A methionine on a β-strand of archaeal thioredoxin 1 lay at the heart of the site, its flexible, nonpolar side chain within reach of both a helix and a strand of a 92-residue minibinder.

Target sequence: MRKLKELMSASKNPSPTVVAEPVELTDQSFDEFVGSHDFVVVDFWAEWCAPCRAIAPVVKELAKQYAGRVYFGKLNVDENPRTASAFGIMGIPTLLFFKNGRVVDMVVGAVPKRVLEARINQYL

Starting binder: GREELEEAILDFSYAHILLPLHERGLKLPITVSMASGEIYEIETEEDARAFLREMVRRNREEVERLYREDPDDPLVRKYYEAYLEVAREVEQ

The two are predicted to dock like this:
């Protein structure tokens, strides 16, 4: 019944330069990014996807709001097909939620900010 | 219409994402919130298989019809190929 809270608290302290925007990920940088942080949310998107563009500002807001606690990435599926294929991405936007390097939640389609906040807060 | 195809693709995406996780030994629980308003809590391996079977059942008639009628549409092919991958897993 014991928590991993102590270890997670230590890993959540941000550096002096806090990243407050989603990091652009590639097939080459994805695994390291997801593996380097205890809570990661990745936005899978493409240029042709109007709903993806609609939620992009919401994801940017969340990156600022949760800076230091949740790390956000974005991955263009046309430019990075290996990662997109590995996770079975077909409909976009898709947000995958990673805790300690494993998928714990998924949201497909554009949803209101409050829905994403509720999902994030369940895993803090 | 095109909107209905796009909605079907978004809904079926949950099964297509879950499939490779299932094949690699799922780390549970995972929550799936469908556009329909249906919510699936995937708490066990049996829950995962039941979800995948249901998605195959719900989509079979439509995806097979669309593929017959418009096999060269890239979205129809994407939907059909994803459907087949999931169906092969759950129809053994």
């Amino acid at each position: 019944m014991r928590k991993l809270k102590e270890l997670m608290s230590a890993s959540k302290n941000p550096s002096p330069t806090v990243v407050a925007e989603p990091v652009e990920l590639t097939d080459q940088s994805f695994d390291e990014f997801v593996g380097s942080h205890d809570f990661v949310v990745v936005d899978f998107w493409a240029e042709w996807c109007a709903p993806c563009r609609a939620i992009a500002p919401v994801v940017k807001e969340l990156a600022k709001q949760y800076a230091g606690r949740v790390y956000f990435g974005k991955l263009n599926v046309d430019e990075n097909p290996r990662t997109a294929s590995a996770f079975g991405i077909m409909g976009i936007p898709t947000l995958l939620f990673f805790k300690n390097g494993r998928v714990v939640d998924m949201v497909v389609g554009a949803v209101p900010k409050r829905v994403l906040e509720a999902r994030i807060n369940q895993y803090l | 219409g095109r909107e209905e195809l796009e909605e079907a693709i978004l809904d079926f995406s949950y099964a297509h994402i879950l499939l490779p996780l299932h094949e690699r030994g799922l780390k549970l629980p995972i929550t799936v919130s469908m556009a329909s308003g249906e919510i699936y809590e995937i708490e066990t391996e049996e829950d995962a298989r039941a979800f995948l079977r249901e998605m195959v059942r719900r989509n079979r008639e439509e995806v097979e019809r669309l593929y017959r009628e418009d096999p060269d549409d890239p979205l129809v092919r994407k939907y059909y190929e994803a459907y087949l991958e999931v169906a092969r897993e759950v129809e053994q």

That methionine was the target's M106. The binder's first helix ran across it and along the neighbouring loop, G88 to G91, where a second target methionine, M90, also met the binder's third helix. All structures and binding effects described here were predicted by computation, not observed in experiments. Each mutant carried one substitution in the binder and was compared with the parent, the best design up to that point.

## Mutant 1: Y14H

Y14H was expected to make little difference to binding, and the parent was retained. In the binder's first helix, Y14 lay against the target's M106, V107 and V108 and hydrogen-bonded to the V108 backbone. Histidine gave up V107 but kept the rest, while binder L10 reached target G109 and binder L18 reached M106. A smaller ring with a polar group apparently sufficed.

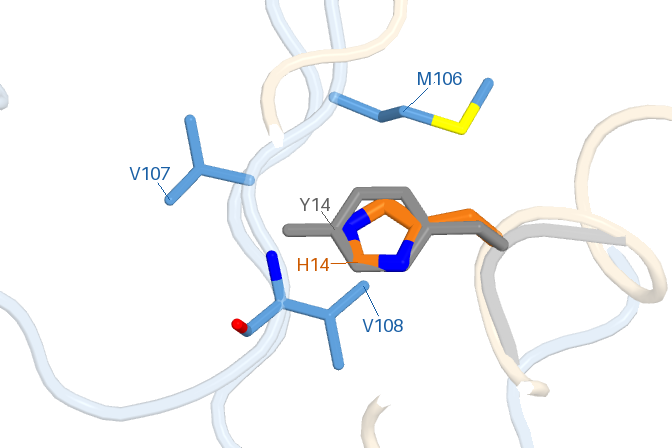
Y14H beside M106, V107 and V108, with the old side chain in gray, the new one in orange and target residues in blue. Throughout, dashed lines are the polar contacts of just the one model drawn; the text goes by what most predictions agree on, which may be fewer bonds.

## Mutant 2: S33E

S33E was expected to hurt binding severely. S33, on the binder's first strand, only grazed the target's R119. Although glutamate might seem a natural partner for arginine, the mutant could not be placed reliably on the target. The longer side chain may have lacked room.

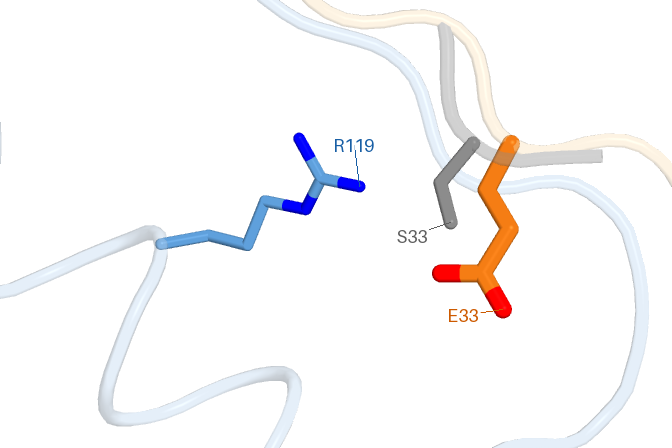
S33E near target R119, superimposed on the parent's pose.

## Mutant 3: I17W

A large loss of binding was predicted for I17W. From the first helix, I17 rested on the target's I89 and M106. No dependable complex emerged with tryptophan, whose rigid double ring was probably too bulky for that nonpolar space.

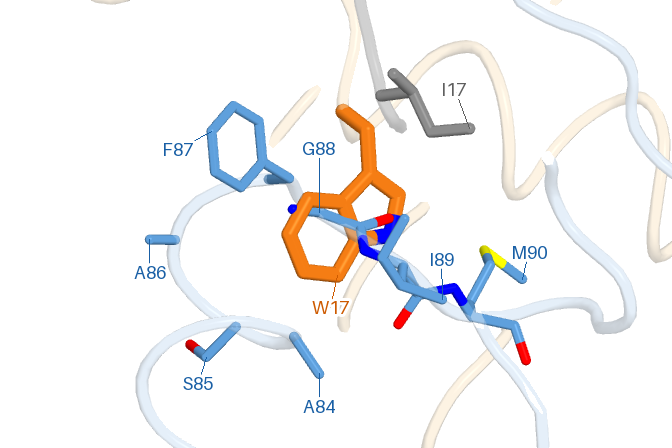
I17W beside the target stretch from A84 to M90, superimposed on the parent's pose.

## Mutant 4: Y14F

Y14F, too, was expected to hurt greatly, and its binding arrangement was uncertain. Phenylalanine lacks only the hydroxyl of tyrosine, but without it the side chain cannot hydrogen-bond to the target's V108 backbone. Since histidine had kept that bond and been tolerated, the polar group seemed to matter more than ring size.

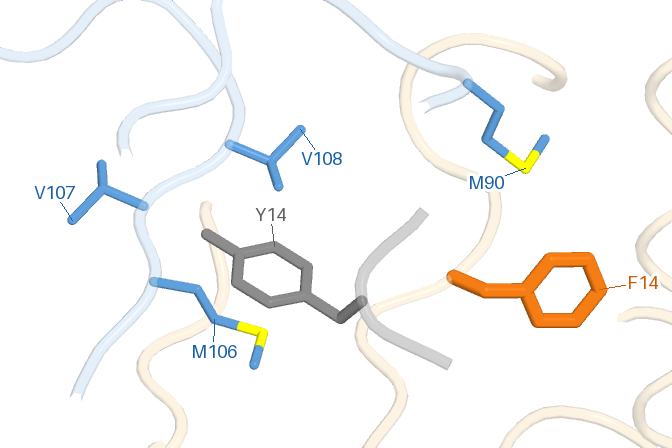
Y14F near target M90 and M106 to V108, superimposed on the parent's pose.

## Mutant 5: V32I

V32I was expected to help, and this mutant became the parent. Both residues lay against the target's M106 from the binder's first strand. With isoleucine, binder I30 also met target V103, and binder L10 met G109. Isoleucine retains the β-branching that suits a strand, and its extra carbon may have seated the binder more snugly around the methionine.

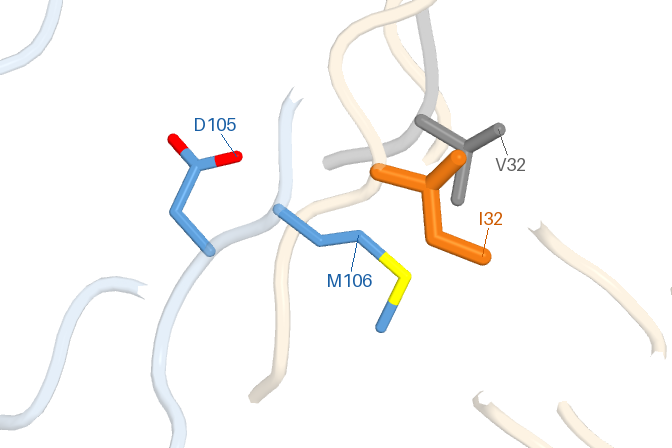
V32I beside target D105 and M106.

## Mutant 6: S33L

The prediction for S33L was a steep drop in binding. In the new parent, S33 hydrogen-bonded to the target's D105 and R119 and paired backbone to backbone with M106. Leucine, which offers no side-chain hydrogen bonds, left no credible pose. Together with the glutamate result, this suggested a tight polar site suited to a small residue.

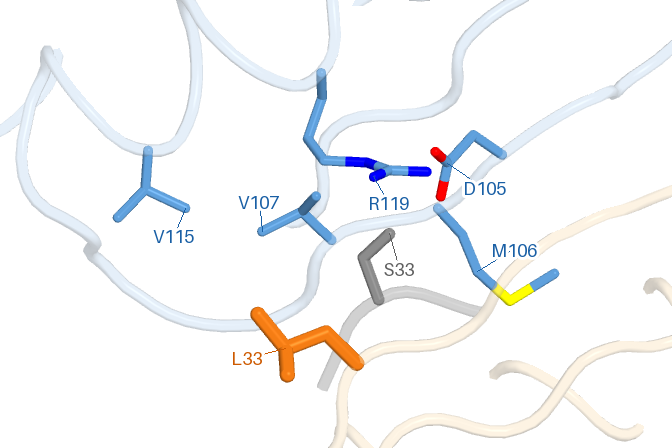
S33L near target D105, M106 and R119, superimposed on the parent's pose.

## Mutant 7: P20A

P20A was expected to help binding and was carried forward, alongside V32I, as the new parent. Alanine touched the target's F87 as proline had, while binder K27 lost its backbone hydrogen bond to target R102 and binder I30 left V104. These contacts did not explain the gain. Proline interrupts the hydrogen bonding of a helix, so alanine may have let the first helix settle better.

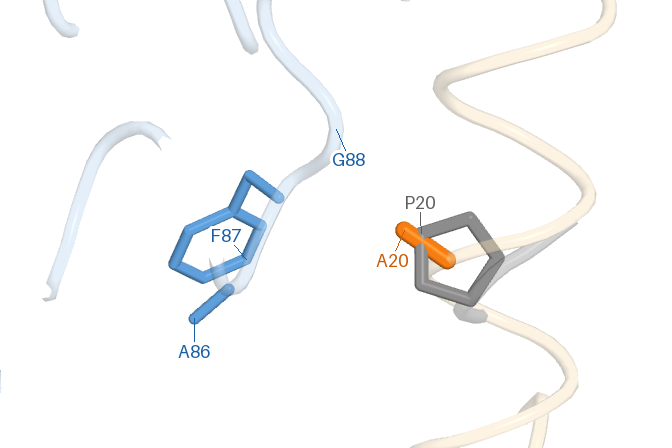
P20A beside target A86, F87 and G88.

## Mutant 8: P29A

The same exchange in the loop before the first strand, P29A, was expected to hurt badly. The backbone of P29 hydrogen-bonded to the target's R102, whereas alanine merely brushed V103 and V104. Farther away, binder I9 lost target M90, and binder L10 lost G91 and G109. Proline's rigidity probably held this loop in a shape that positioned the wider interface.

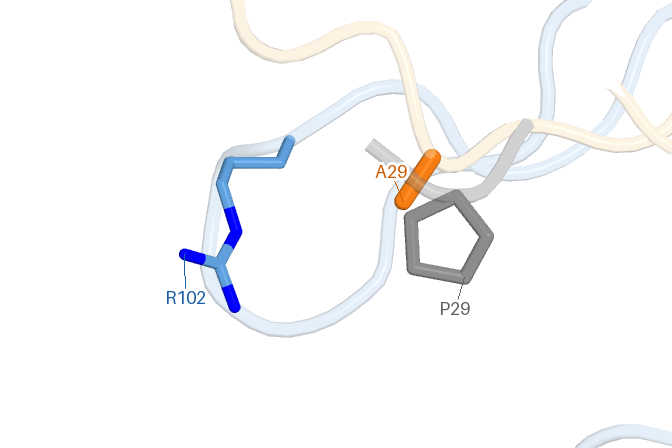
P29A near target R102.

## Mutant 9: K78R

K78R left predicted binding much as it was and was not adopted. From the third helix, K78 lay against the target's M90 and hydrogen-bonded to its backbone. Arginine made no consistent contact with the target, which suggested that the lysine's interactions contributed little.

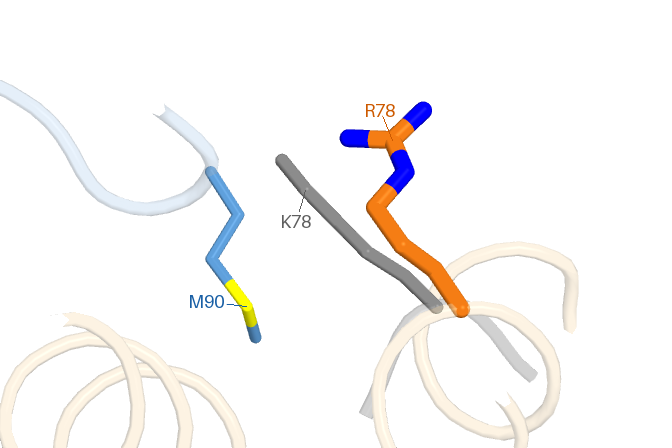
K78R near target M90.

## Mutant 10: T31A

With T31A, binding was expected to suffer heavily. On the first strand, T31 paired with the backbones of the target's V104 and M106, touched D105 and hydrogen-bonded to Y123. The mutant took a different pose, with alanine pairing two residues along, at M106 and V108, and touching V107 and R119. The threonine hydroxyl may have helped fix the register of the strands.

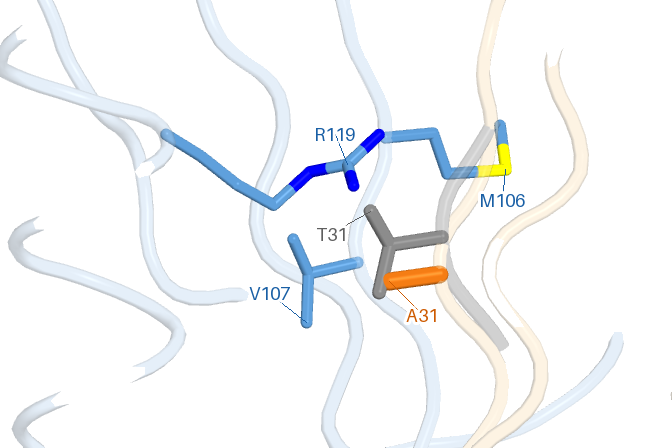
T31A near target M106, V107 and R119, with the parent superimposed on the mutant's pose.

## Mutant 11: P29Q

P29Q was expected to hurt binding sharply. The loop's backbone hydrogen bond to the target's R102 disappeared, and the binder shifted to another pose in which glutamine only skimmed D105 and M106. Neither a small nor a long polar side chain had replaced proline, again pointing to its constraint on the backbone.

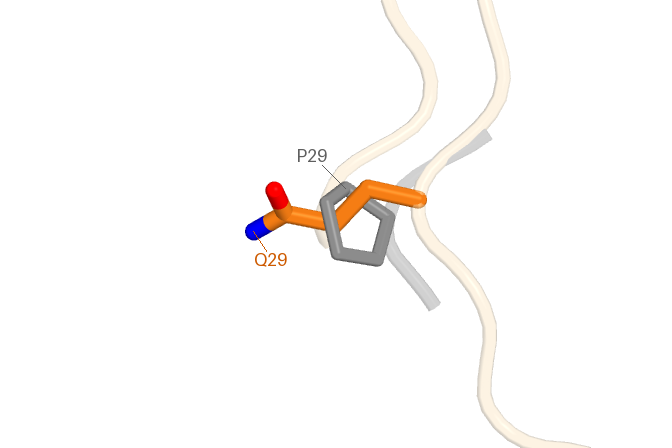
P29Q, with the parent superimposed on the mutant's pose and no target residue near enough to show.

## Mutant 12: A20Q

A20Q was expected to hurt, though more moderately. Glutamine kept alanine's contact with the target's F87 and added one with G88, so touching more of the target brought no benefit. This helical position seemed to prefer a compact, nonpolar side chain against the aromatic ring.

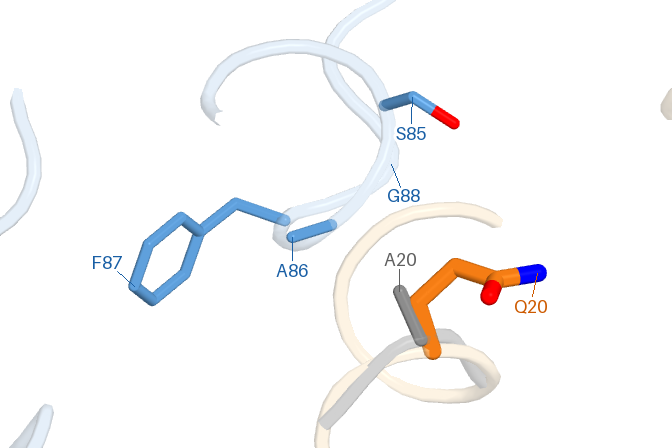
A20Q beside target S85 to G88.

## Mutant 13: T31S

No appreciable change in binding was predicted for T31S, and threonine stayed. Serine preserved the backbone pairing with the target's V104 and M106, the contact with D105 and the hydrogen bond to Y123, while binder I39 gained a contact with R119. Set beside T31A, this implicated the hydroxyl, rather than the methyl group, as the useful part of threonine.

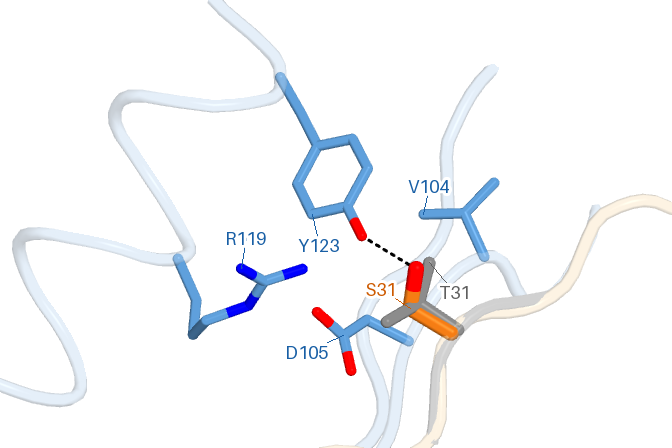
T31S among target V104, D105, R119 and Y123.

## Mutant 14: H16Y

H16Y was expected neither to help nor to hurt, so the parent stood. In the first helix, H16 covered the target's G88 and M90 and hydrogen-bonded to the G88 backbone. Tyrosine kept the packing without the bond, suggesting that a ring lying over this loop was enough.

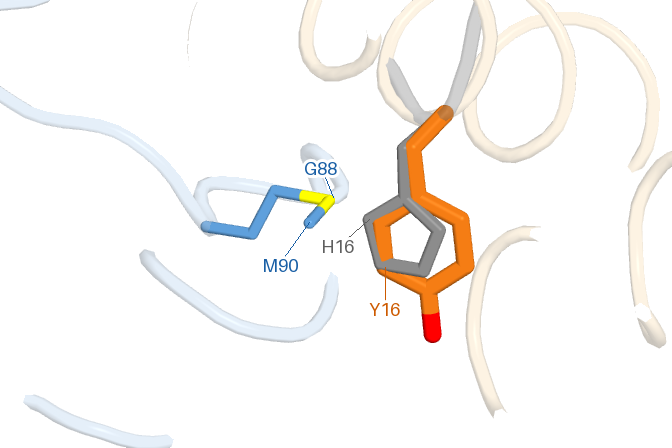
H16Y beside target G88 and M90.

## Mutant 15: S13F

Predicted binding fell a long way with S13F. S13, in the first helix, hydrogen-bonded to the backbone of the target's G91 and touched V108. Phenylalanine lay against M90, G91 and V108 but lacked the bond, and binder I9 lost M90 while binder L10 lost G91 and G109. The ring probably propped the start of the helix away from the target.

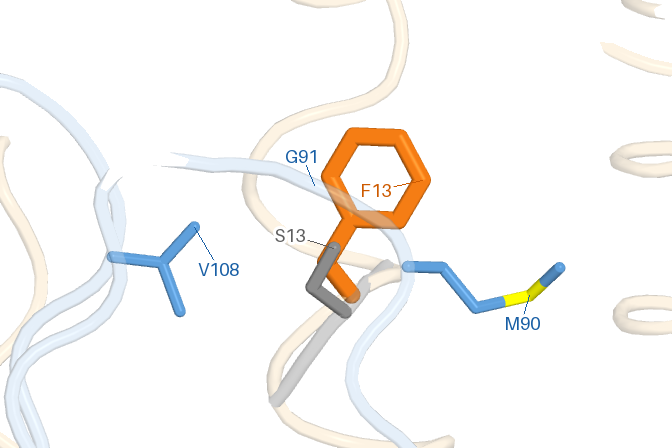
S13F among target M90, G91 and V108.

## Mutant 16: I17Q

I17Q was expected to hurt considerably. In the current parent, I17 nestled among the target's I89, L96 and M106. Glutamine lost L96 and hydrogen-bonded to T94. Binder L26 gained target V103, but binder S13 parted from G91 and V108, and binder L10 from G109. The new bond apparently could not repay the cost of an amide in nonpolar surroundings.

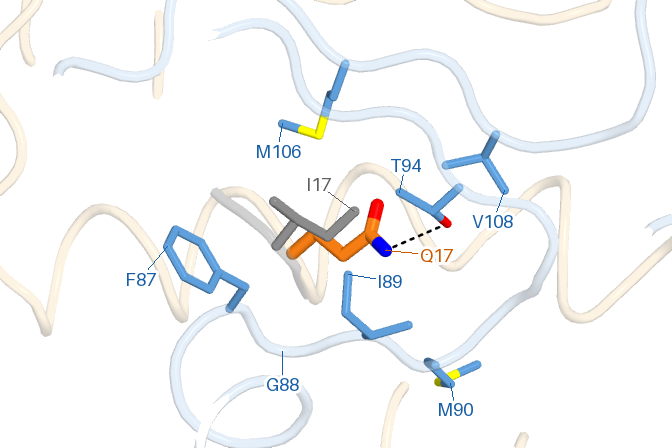
I17Q near target I89, T94, M106 and V108.

## Mutant 17: S13I

S13I was expected to do serious harm to binding. Like phenylalanine, isoleucine touched the target's M90, G91 and V108, forfeited serine's hydrogen bond to G91, and cost binder I9 and L10 the same contacts. Both substitutions added bulk and removed the hydroxyl, so the two effects could not be separated.

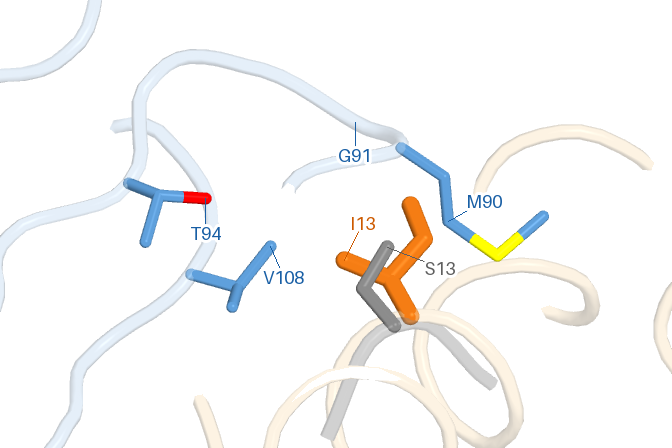
S13I among target M90, G91, T94 and V108.

## Mutant 18: L21R

For L21R, a major loss of binding was predicted. L21, in the first helix, bridged the target's F87 and V103, but arginine found no lasting partner. Binder I9 also lost target M90, L10 lost G109, and H16 lost its bond to G88. A long, charged side chain probably avoided this hydrophobic patch and loosened the helix.

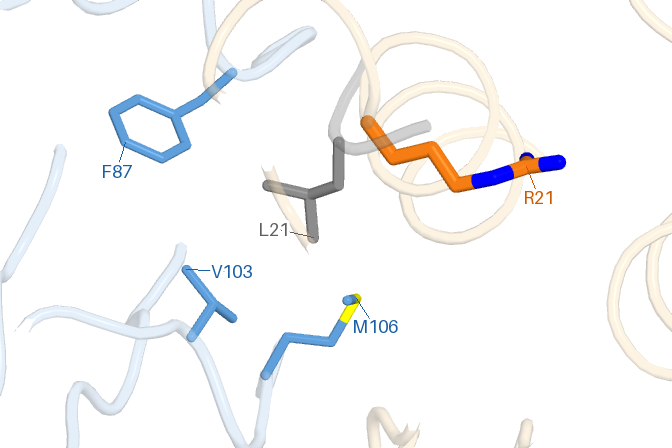
L21R near target F87, V103 and M106.

## Mutant 19: L28Y

L28Y was expected to be essentially neutral and was not kept. The loop residue L28 had only a marginal contact with the target's R102, and tyrosine had no persistent one. Neither side chain appeared to matter much to the interface.

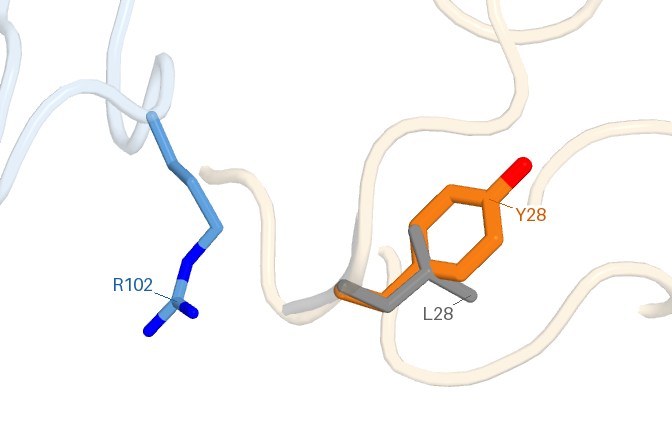
L28Y near target R102.

## What the predictions favored

The best design combined V32I and P20A. It was predicted to bind far better than the starting binder, with a confidently modelled interface.

Final binder: GREELEEAILDFSYAHILLALHERGLKLPITISMASGEIYEIETEEDARAFLREMVRRNREEVERLYREDPDDPLVRKYYEAYLEVAREVEQ

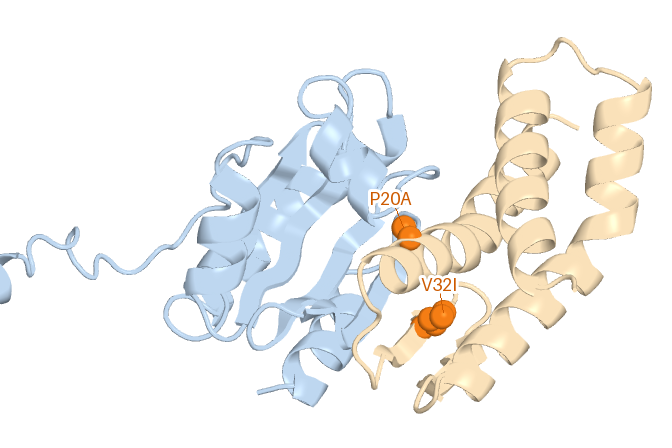
The final complex, with the target in pale blue, the binder in pale orange and the side chains of A20 and I32 as orange spheres.

The predictions favored a binder that covered the target's nonpolar surface around M106 with closely fitting aliphatic side chains: I17 against I89, L96 and M106, I32 against M106, and L21 against F87 and V103, with a small A20 beside F87. Around these, they favored precisely placed polar groups: serine at binder position 13 for the G91 backbone, a hydrogen-bonding ring at 14 for the V108 backbone, a hydroxyl at 31 for Y123, and serine at 33 for D105 and R119. Binder P29 appeared to set up the strand that paired with the target's V104 and M106.

Binder positions 16, 28 and 78 each tolerated the one alternative tried. The changes to avoid, by these predictions, were larger side chains at 13, 20 and 33, tryptophan or glutamine at 17, arginine at 21, loss of the polar group at 14 or 31, and replacement of the proline at 29.